# Editing a minibinder against a Schizophyllaceae EthD protein

The target was an EthD domain-containing protein from the fungal family Schizophyllaceae, and the sequence used may be one domain of it.

Target sequence: MSDGKSAPGSLRKDRVRMAILVKRRKDMSYDEFADYWLNHHAKVFMSTRIVHKCLLRYEQMHISSSTAKAWNELKGIPITGFDGIAMFEAESYQDIQEMWDSEEYQTVIYPDELQFVDHEGSQVLPLDLWLGFDHTRFTTKAKL

Starting 75-residue minibinder: MTLQEDVNELSAKNGSAEELEAIIKKHGFKDYSEFGLVMENGLLKTEEDRKAFRKAVKKYIKDKFGVDEPDFLPV

Predicted complex (target, then binder):
Amino acid sequence: MSDGKSAPGSLRKDRVRMAILVKRRKDMSYDEFADYWLNHHAKVFMSTRIVHKCLLRYEQMHISSSTAKAWNELKGIPITGFDGIAMFEAESYQDIQEMWDSEEYQTVIYPDELQFVDHEGSQVLPLDLWLGFDHTRFTTKAKL
Amino acid sequence: MTLQEDVNELSAKNGSAEELEAIIKKHGFKDYSEFGLVMENGLLKTEEDRKAFRKAVKKYIKDKFGVDEPDFLPV
Repeated sequence: MSDGKSAPGSLRKDRVRMAILVKRRKDMSYDEFADYWLNHHAKVFMSTRIVHKCLLRYEQMHISSSTAKAWNELKGIPITGFDGIAMFEAESYQDIQEMWDSEEYQTVIYPDELQFVDHEGSQVLPLDLWLGFDHTRFTTKAKL
Repeated sequence: MTLQEDVNELSAKNGSAEELEAIIKKHGFKDYSEFGLVMENGLLKTEEDRKAFRKAVKKYIKDKFGVDEPDFLPV
């Protein structure tokens, strides 16, 4: 089992990641979108068998709008137009394709996405990973 | 009628999304996703049943969301 470190100049070859830059439906507020994604869609996603077969990791990255605004005001950091990032890790892109092609995805997950996602406004990023360090494996918050 | 019989009959007549929602409510499901999970986890015993279900879902997506060719972007 890997300790999570990569050699300098070497992208990880035993796993792939795919990120979706998610845009919400035009008729939803951010708060409505975030609630549906975290509290409803997450349950639907986690309840299908195919995602546990095909994926090693599923993460939802919710934008901290107050921090983004504060950093924009203090430092001029641009604010993204996307509403979140869905992050997937798998052994291969073929595993991700198997998930997409599955009946469960097409009949359960995808119709649920249509409740809150603007697919046309969203973007797919197939990604390779280099891990510099991960302090969470060594209890970096020992006094918590 | 059983849930599968209702779905098969709906599919055969190319029934609307509203008709599918009525079946979902008739059988006590909270929403579409609960219905879909039950179908996929416990029903669809024959290929004919699966084809009927997939056809009903495609019609539902088109009627309710206006989508003919699904965009598969998992989130």

The site combined a helical surface, including target S47, R49 and E103 to Q115, with a pocket lined by target I20, V22, A86, F88 and W100. The binder laid its third and fourth helices against the surface and ran its C-terminal tail into the pocket.

All structures were computed, and every effect described reflects a model's rating of the interface rather than a measurement. Each round edited the template, meaning the best design so far, which at first was the starting design.

## 1. E40->K and P70->L

With E40->K and P70->L, predicted affinity fell sharply. The model could not place this variant reliably. Binder E40, in helix 3, had hydrogen-bonded to target T107 while lying against the like-charged E103 and E104, and P70 in the tail had rested on target Y110. Lysine might seem to suit those acidic neighbours, but it cannot accept a hydrogen bond, and leucine lacks proline's backbone rigidity. Either edit could have been responsible.

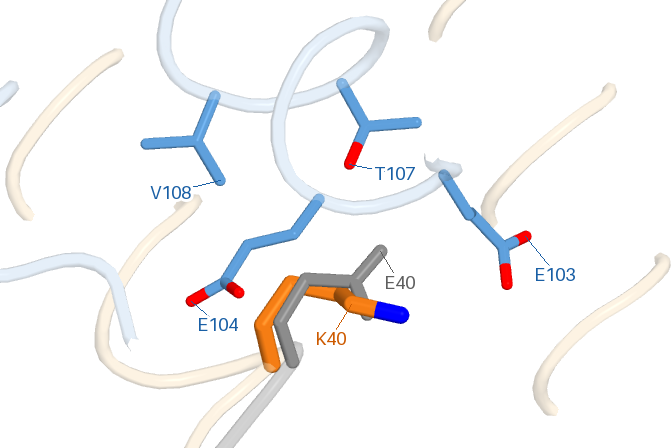
E40->K beside target E103, E104 and T107, with the old side chain gray, the new one orange and target residues blue. In every panel, a dashed line is a polar contact in that particular model; the text goes by what most predictions agree on, which may be fewer bonds.

## 2. F65->L and P74->M

Predicted binding was far weaker after F65->L and P74->M. No dependable complex emerged. Binder F65, in helix 4, had covered target L114 and Q115, while P74 had nestled among target M18, F88, M99, W100 and Y105. Both replacements were hydrophobic, so the loss of a ring's shape or stiffness at either position was a plausible cause.

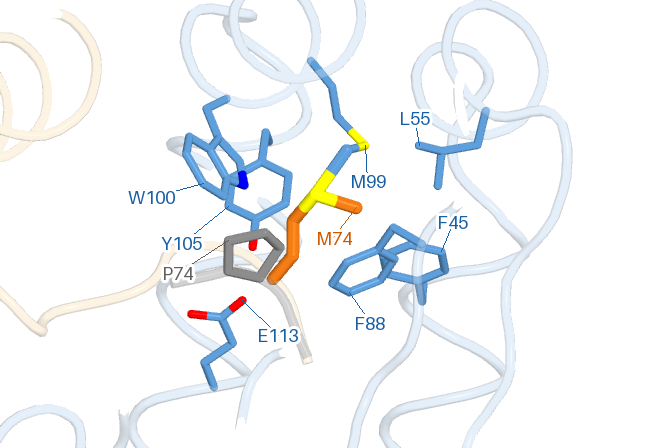
P74->M among target F88, M99, W100 and Y105.

## 3. E40->P and K64->E

The pair E40->P and K64->E brought a large fall in predicted affinity. The binder's placement became uncertain. Proline could not reproduce E40's hydrogen bond to target T107 and tends to disrupt helices. Binder K64, in helix 4, had only grazed target Q115, making position 40 the likelier culprit, though the two were not separated.

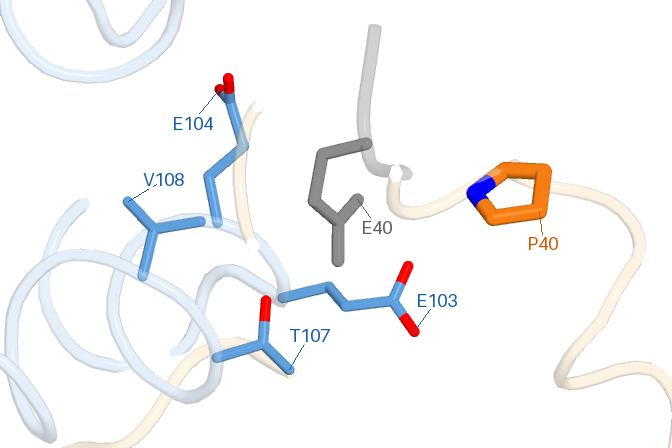
E40->P near target E103, E104 and T107, with the variant overlaid on the template's pose.

## 4. L37->Y and L73->P

L37->Y with L73->P made predicted binding much weaker. The model found no convincing arrangement. Binder L37, in helix 3, had sat against target S47 and V108, and L73 in the tail against target H119 and V124. Tyrosine may have been too bulky for the first patch, or proline may have shortened the tail's reach toward the second.

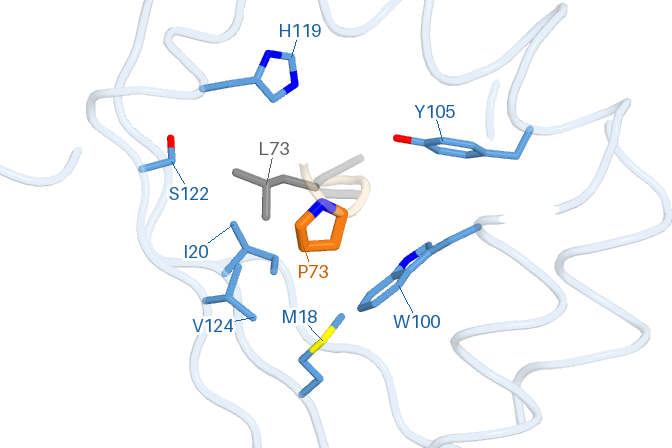
L73->P near target H119 and V124.

## 5. N41->S

Predicted affinity dropped steeply with N41->S alone. Binder N41, in helix 3, had hydrogen-bonded to target R49, and the serine variant had no trustworthy docked position. Serine is also polar but shorter, which suggested that this position needed enough length to reach the target.

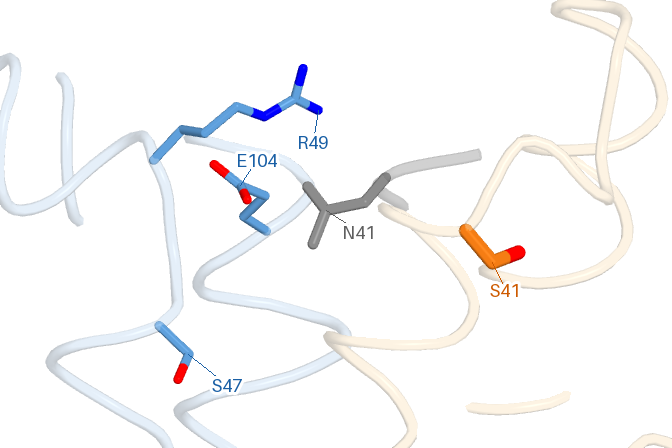
N41->S near target S47, R49 and E104, with the variant superimposed on the template's pose.

## 6. E40->D and F65->Y

After E40->D and F65->Y, predicted binding was far weaker. The complex was too uncertain to read contacts from. Aspartate kept the charge at binder position 40 but had less reach toward target T107, and tyrosine added a polar hydroxyl to the ring that had met target L114 and Q115. Both edits were conservative, and their effects could not be told apart.

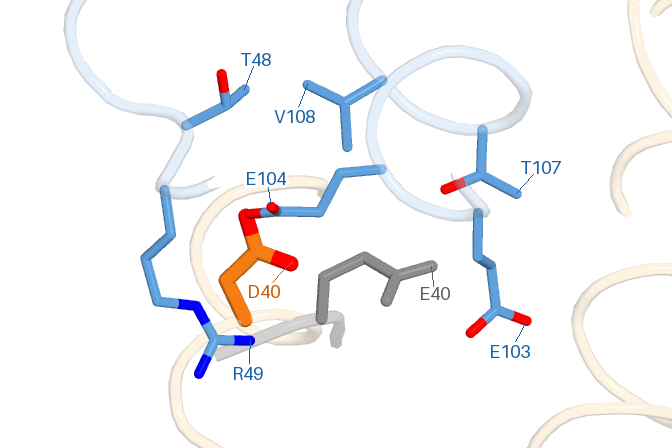
E40->D near target E103, E104 and T107, with the variant placed in the template's pose.

## 7. I61->S

The single edit I61->S lowered predicted affinity greatly. Binder I61, in helix 4, had fitted against target Y110, P111 and L114, a largely nonpolar patch. With serine, the model did not settle on a binding mode. A small polar side chain probably left too much of that patch uncovered.

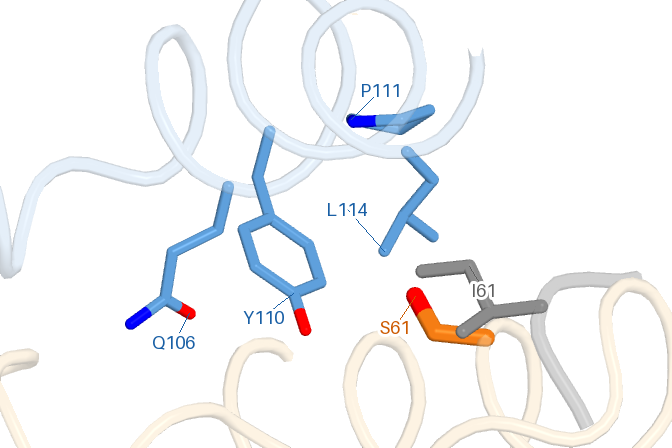
I61->S facing target Y110, P111 and L114.

## 8. L37->G and P70->R

Predicted binding weakened greatly with L37->G and P70->R. No reliable placement was found. Glycine removed the binder side chain that had met target S47 and V108 and may have loosened helix 3. Arginine put a flexible, charged group where proline had lain on target Y110. Either could explain the loss.

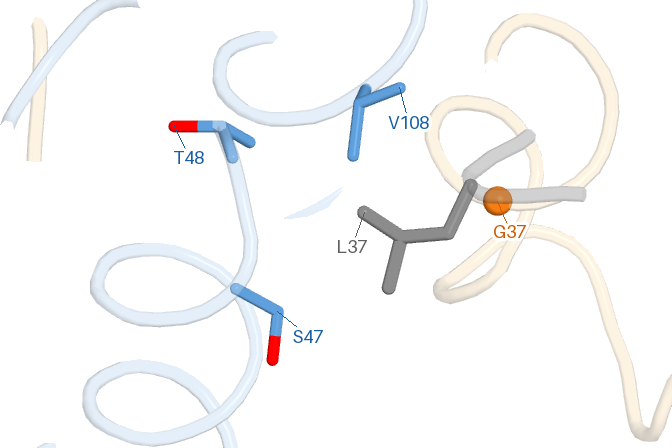
L37->G near target S47, T48 and V108, with the variant overlaid on the template's pose.

## 9. F53->D

F53->D caused a steep fall in predicted affinity. Binder F53, in helix 4, had leaned on target T107, and the variant could not be docked with confidence. Aspartate gave up that broad nonpolar surface and added negative charge near target E103. It may also have disturbed the binder's own core.

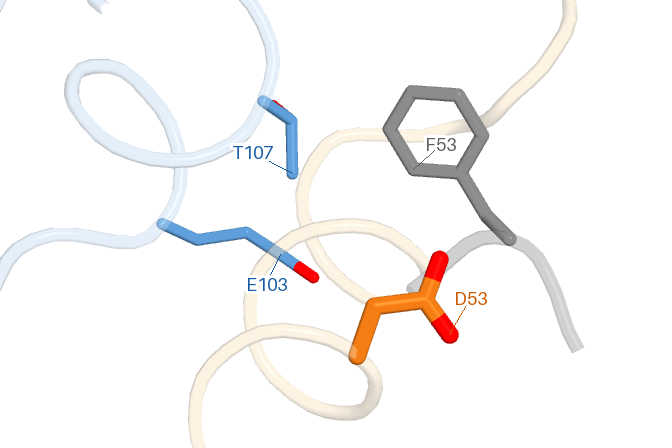
F53->D near target E103 and T107, with the variant superimposed on the template's pose.

## 10. F65->I

With only F65->I, predicted binding was much weaker. The model again gave no dependable complex. Unlike the earlier leucine and tyrosine, isoleucine was tested alone, showing that hydrophobicity was not enough at this binder position. Target L114 and Q115 seemed to suit a flat, wholly nonpolar ring, a reading consistent with all three substitutions. The starting design remained the template.

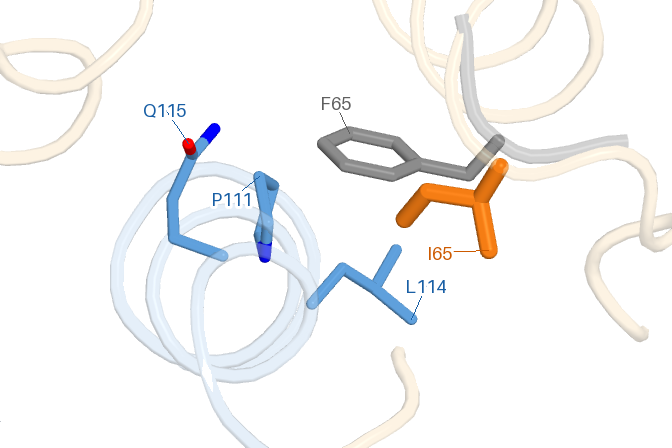
F65->I near target P111, L114 and Q115, with the variant placed in the template's pose.

## 11. N41->Q and V75->L

Predicted affinity rose with N41->Q and V75->L. Where binder N41 had bonded only to target R49, the longer Q41 hydrogen-bonded to target E104 and the backbone of S47. It also lay against R49 and bonded to it through the backbone.

The tail, meanwhile, lost contacts. Binder V75 had been enclosed by target I20, V22, A86, E113, F116 and V117, with backbone hydrogen bonds to target W37, Y58 and E113. L75 merely brushed target M18, Q97 and W100. Binder L73 left target H119 and V124, and F72 took over the H119 contact from D71 and L73. The contacts pointed to glutamine as the source of the gain, although it was not tested alone. Both edits entered the template.

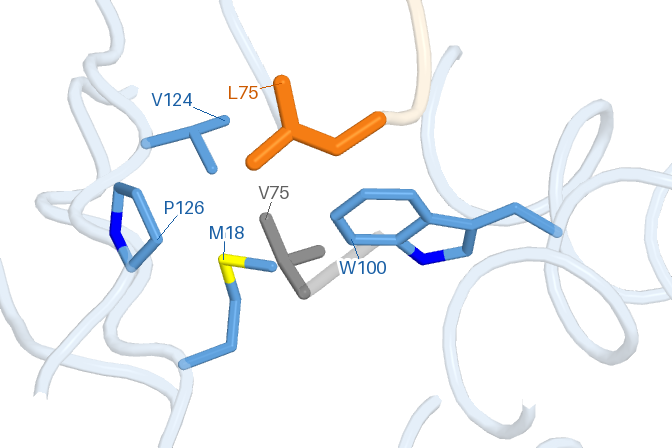
V75->L near target M18, W100 and V124, with the previous binder overlaid on the new pose.

## 12. E40->D and Q41->L

Combining E40->D and Q41->L made predicted binding far weaker. Binder D40 gained a salt bridge and a backbone hydrogen bond with target R49, but lost the bond to T107 and lay close to the like-charged E104. L41 still touched R49 but made none of glutamine's hydrogen bonds. Binder L37 also lost target T48, and F65 lost target Q115. The new salt bridge apparently did not make up for these losses.

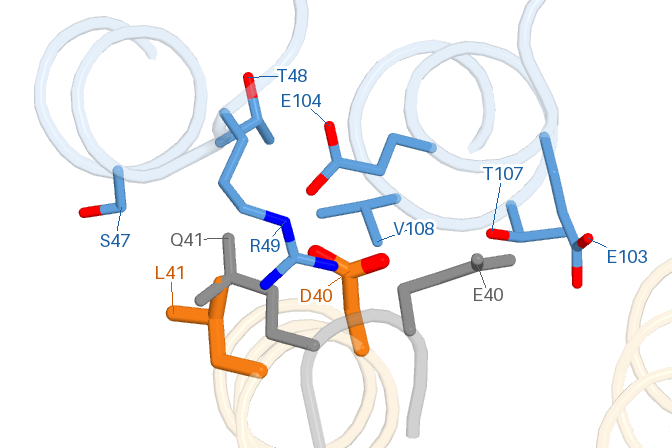
E40->D and Q41->L near target S47, R49, E104 and T107.

## 13. L37->Q

Predicted affinity fell a long way with L37->Q. In the template, binder L37 had bridged target S47, T48 and V108. Glutamine formed a hydrogen bond to S47 but gave up that packing. Since this was the only edit, the result suggested that nonpolar coverage mattered more here than an added polar contact.

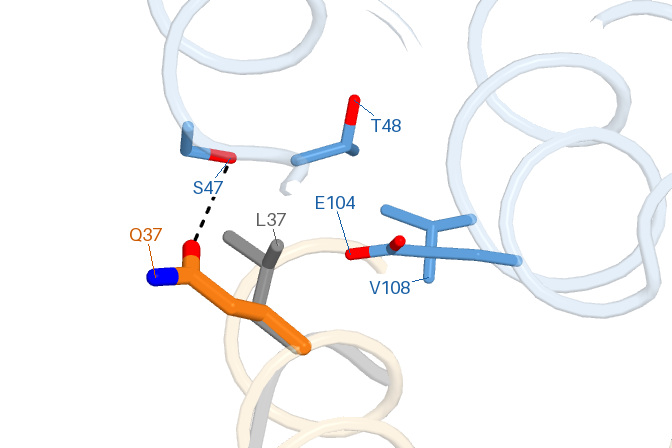
L37->Q beside target S47, T48 and V108.

## 14. L37->D and D71->R

L37->D and D71->R together gave much weaker predicted binding. Binder D37 lost leucine's contacts and brought negative charge close to target E104. In the tail, D71 had made a backbone hydrogen bond to target Y110 while sitting near the like-charged E120. Arginine removed that repulsion but only skimmed Y110. Round 13 suggested that losing L37 could have been enough, leaving arginine's effect unknown.

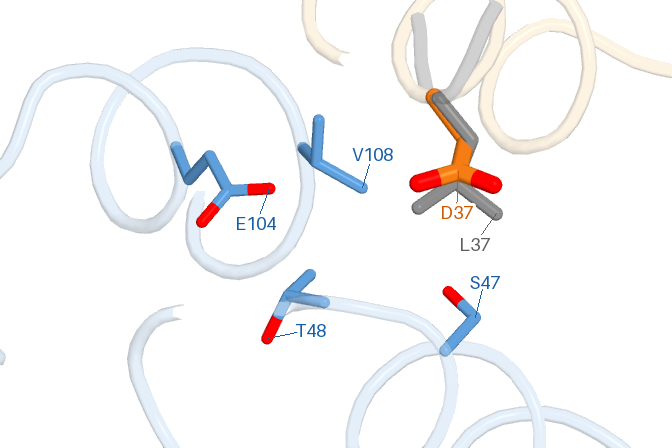
L37->D near target S47, E104 and V108.

## 15. L37->V and L44->Y

A large drop in predicted affinity followed L37->V and L44->Y. Binder V37 kept contact with target V108 but no longer reached S47 or T48. Position 44, in a binder loop, had only a glancing contact with target E103 before and after. Valine's shorter reach was therefore the more visible explanation, though an effect of tyrosine on the loop remained possible.

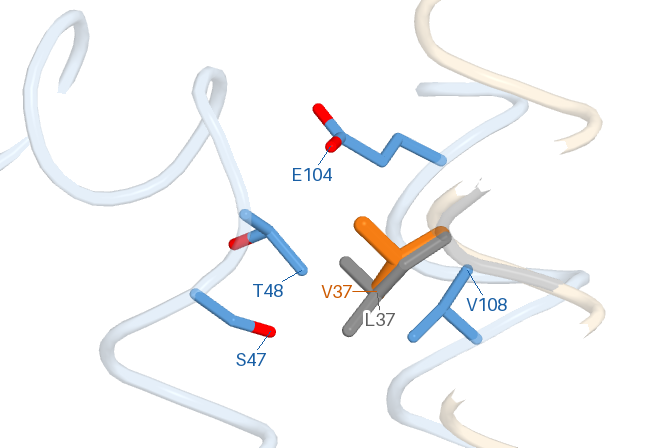
L37->V facing target S47, T48 and V108.

## 16. Y32->I and E69->S

Predicted binding was far weaker with Y32->I and E69->S. Binder Y32, in helix 3, had hydrogen-bonded to the backbone of target T107 and lain against T107 and P111. Isoleucine, shorter and without a hydroxyl, made no lasting target contact. In the tail, S69 sat more closely against target Y110 than E69 had, and L75 gained target I20, but binder F65 lost target Q115. Losing tyrosine probably outweighed the gains.

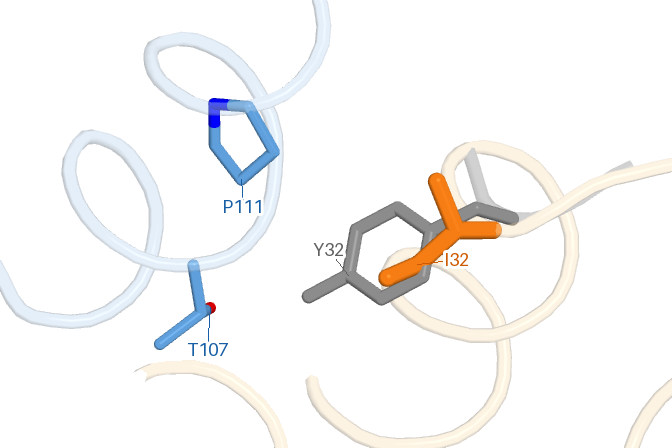
Y32->I near target T107 and P111.

## 17. G36->A and D71->L

With G36->A and D71->L, predicted affinity rose. Binder G36, in helix 3, had hardly reached target V108, whereas alanine's methyl group sat against it. Alanine also favors helices more than glycine does. Binder L71 lost the backbone bond to target Y110, but removed the negative charge near E120 and settled against H119. Binder F72 exchanged target H119 for Q106, and L75 gained H119. Either edit or both could have helped, and both were carried into the template.

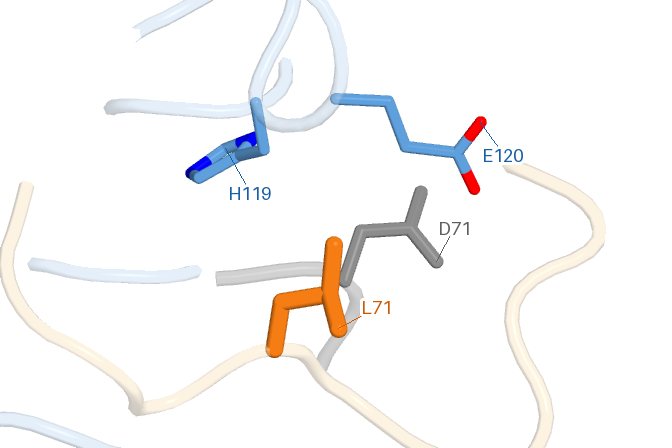
D71->L beside target H119 and E120.

## 18. L75->V

Predicted binding became stronger with L75->V, which restored the original terminal residue. Binder L75 had lain against target E113 and H119. Valine sank into the pocket among target I20, V22, W37, A86, E113, F116 and V117, and regained the backbone hydrogen bonds to target W37, Y58 and E113. Binder F72 also gained target Y105, and L73 gained target I20 and H119. The smaller side chain seemed to let the tail seat fully, which suggested that round 11 had improved despite its leucine. The edit was kept.

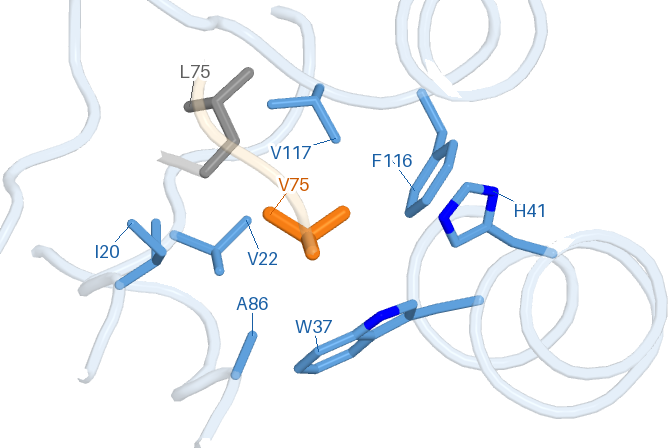
L75->V among target I20, V22, W37, A86, F116 and V117, with the previous binder overlaid on the new pose.

## The resulting design

The best design overall came from round 18 and differed from the start by G36->A, N41->Q and D71->L. Its predicted binding was far stronger than the starting design's, and its interface was modelled with confidence.

Final sequence: MTLQEDVNELSAKNGSAEELEAIIKKHGFKDYSEFALVMEQGLLKTEEDRKAFRKAVKKYIKDKFGVDEPLFLPV

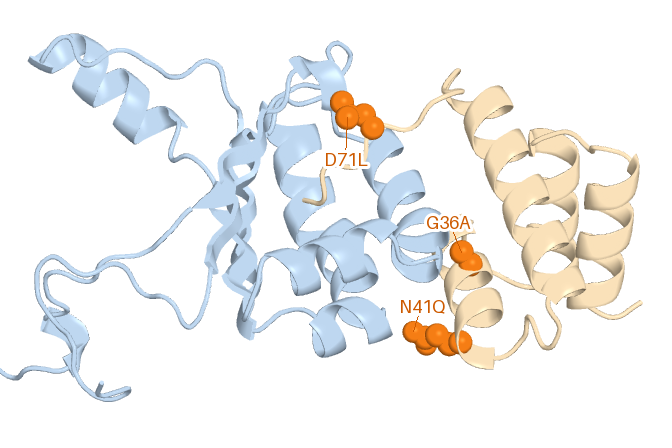
The final complex, with the target pale blue, the binder pale orange and side chains that differ from the start shown as orange spheres.

## What this target wants from a binder

On the helical surface, the predictions favored closely fitted nonpolar side chains: binder L37 against target S47, T48 and V108, F53 against T107, I61 against Y110, P111 and L114, and F65 against L114 and Q115. A single edit at any of these positions sharply lowered predicted affinity.

They also favored polar groups with enough reach, notably binder Q41 between target S47, R49 and E104, and Y32 and E40 bonding to target T107. The evidence for these three came from paired edits. Binder R50 and R54 formed salt bridges with target E103 but were never varied.

In the pocket, the predictions favored a compact valine at binder position 75, its backbone bonded to target W37, Y58 and E113, with F72, L73 and P74 lining the approach. Binder A36 against target V108 and L71 against target H119 were favored as a pair.

The predictions argued against small or polar replacements at the nonpolar anchors, a shorter side chain at binder position 41, isoleucine in place of the ring at 65, and the extra bulk of leucine at 75.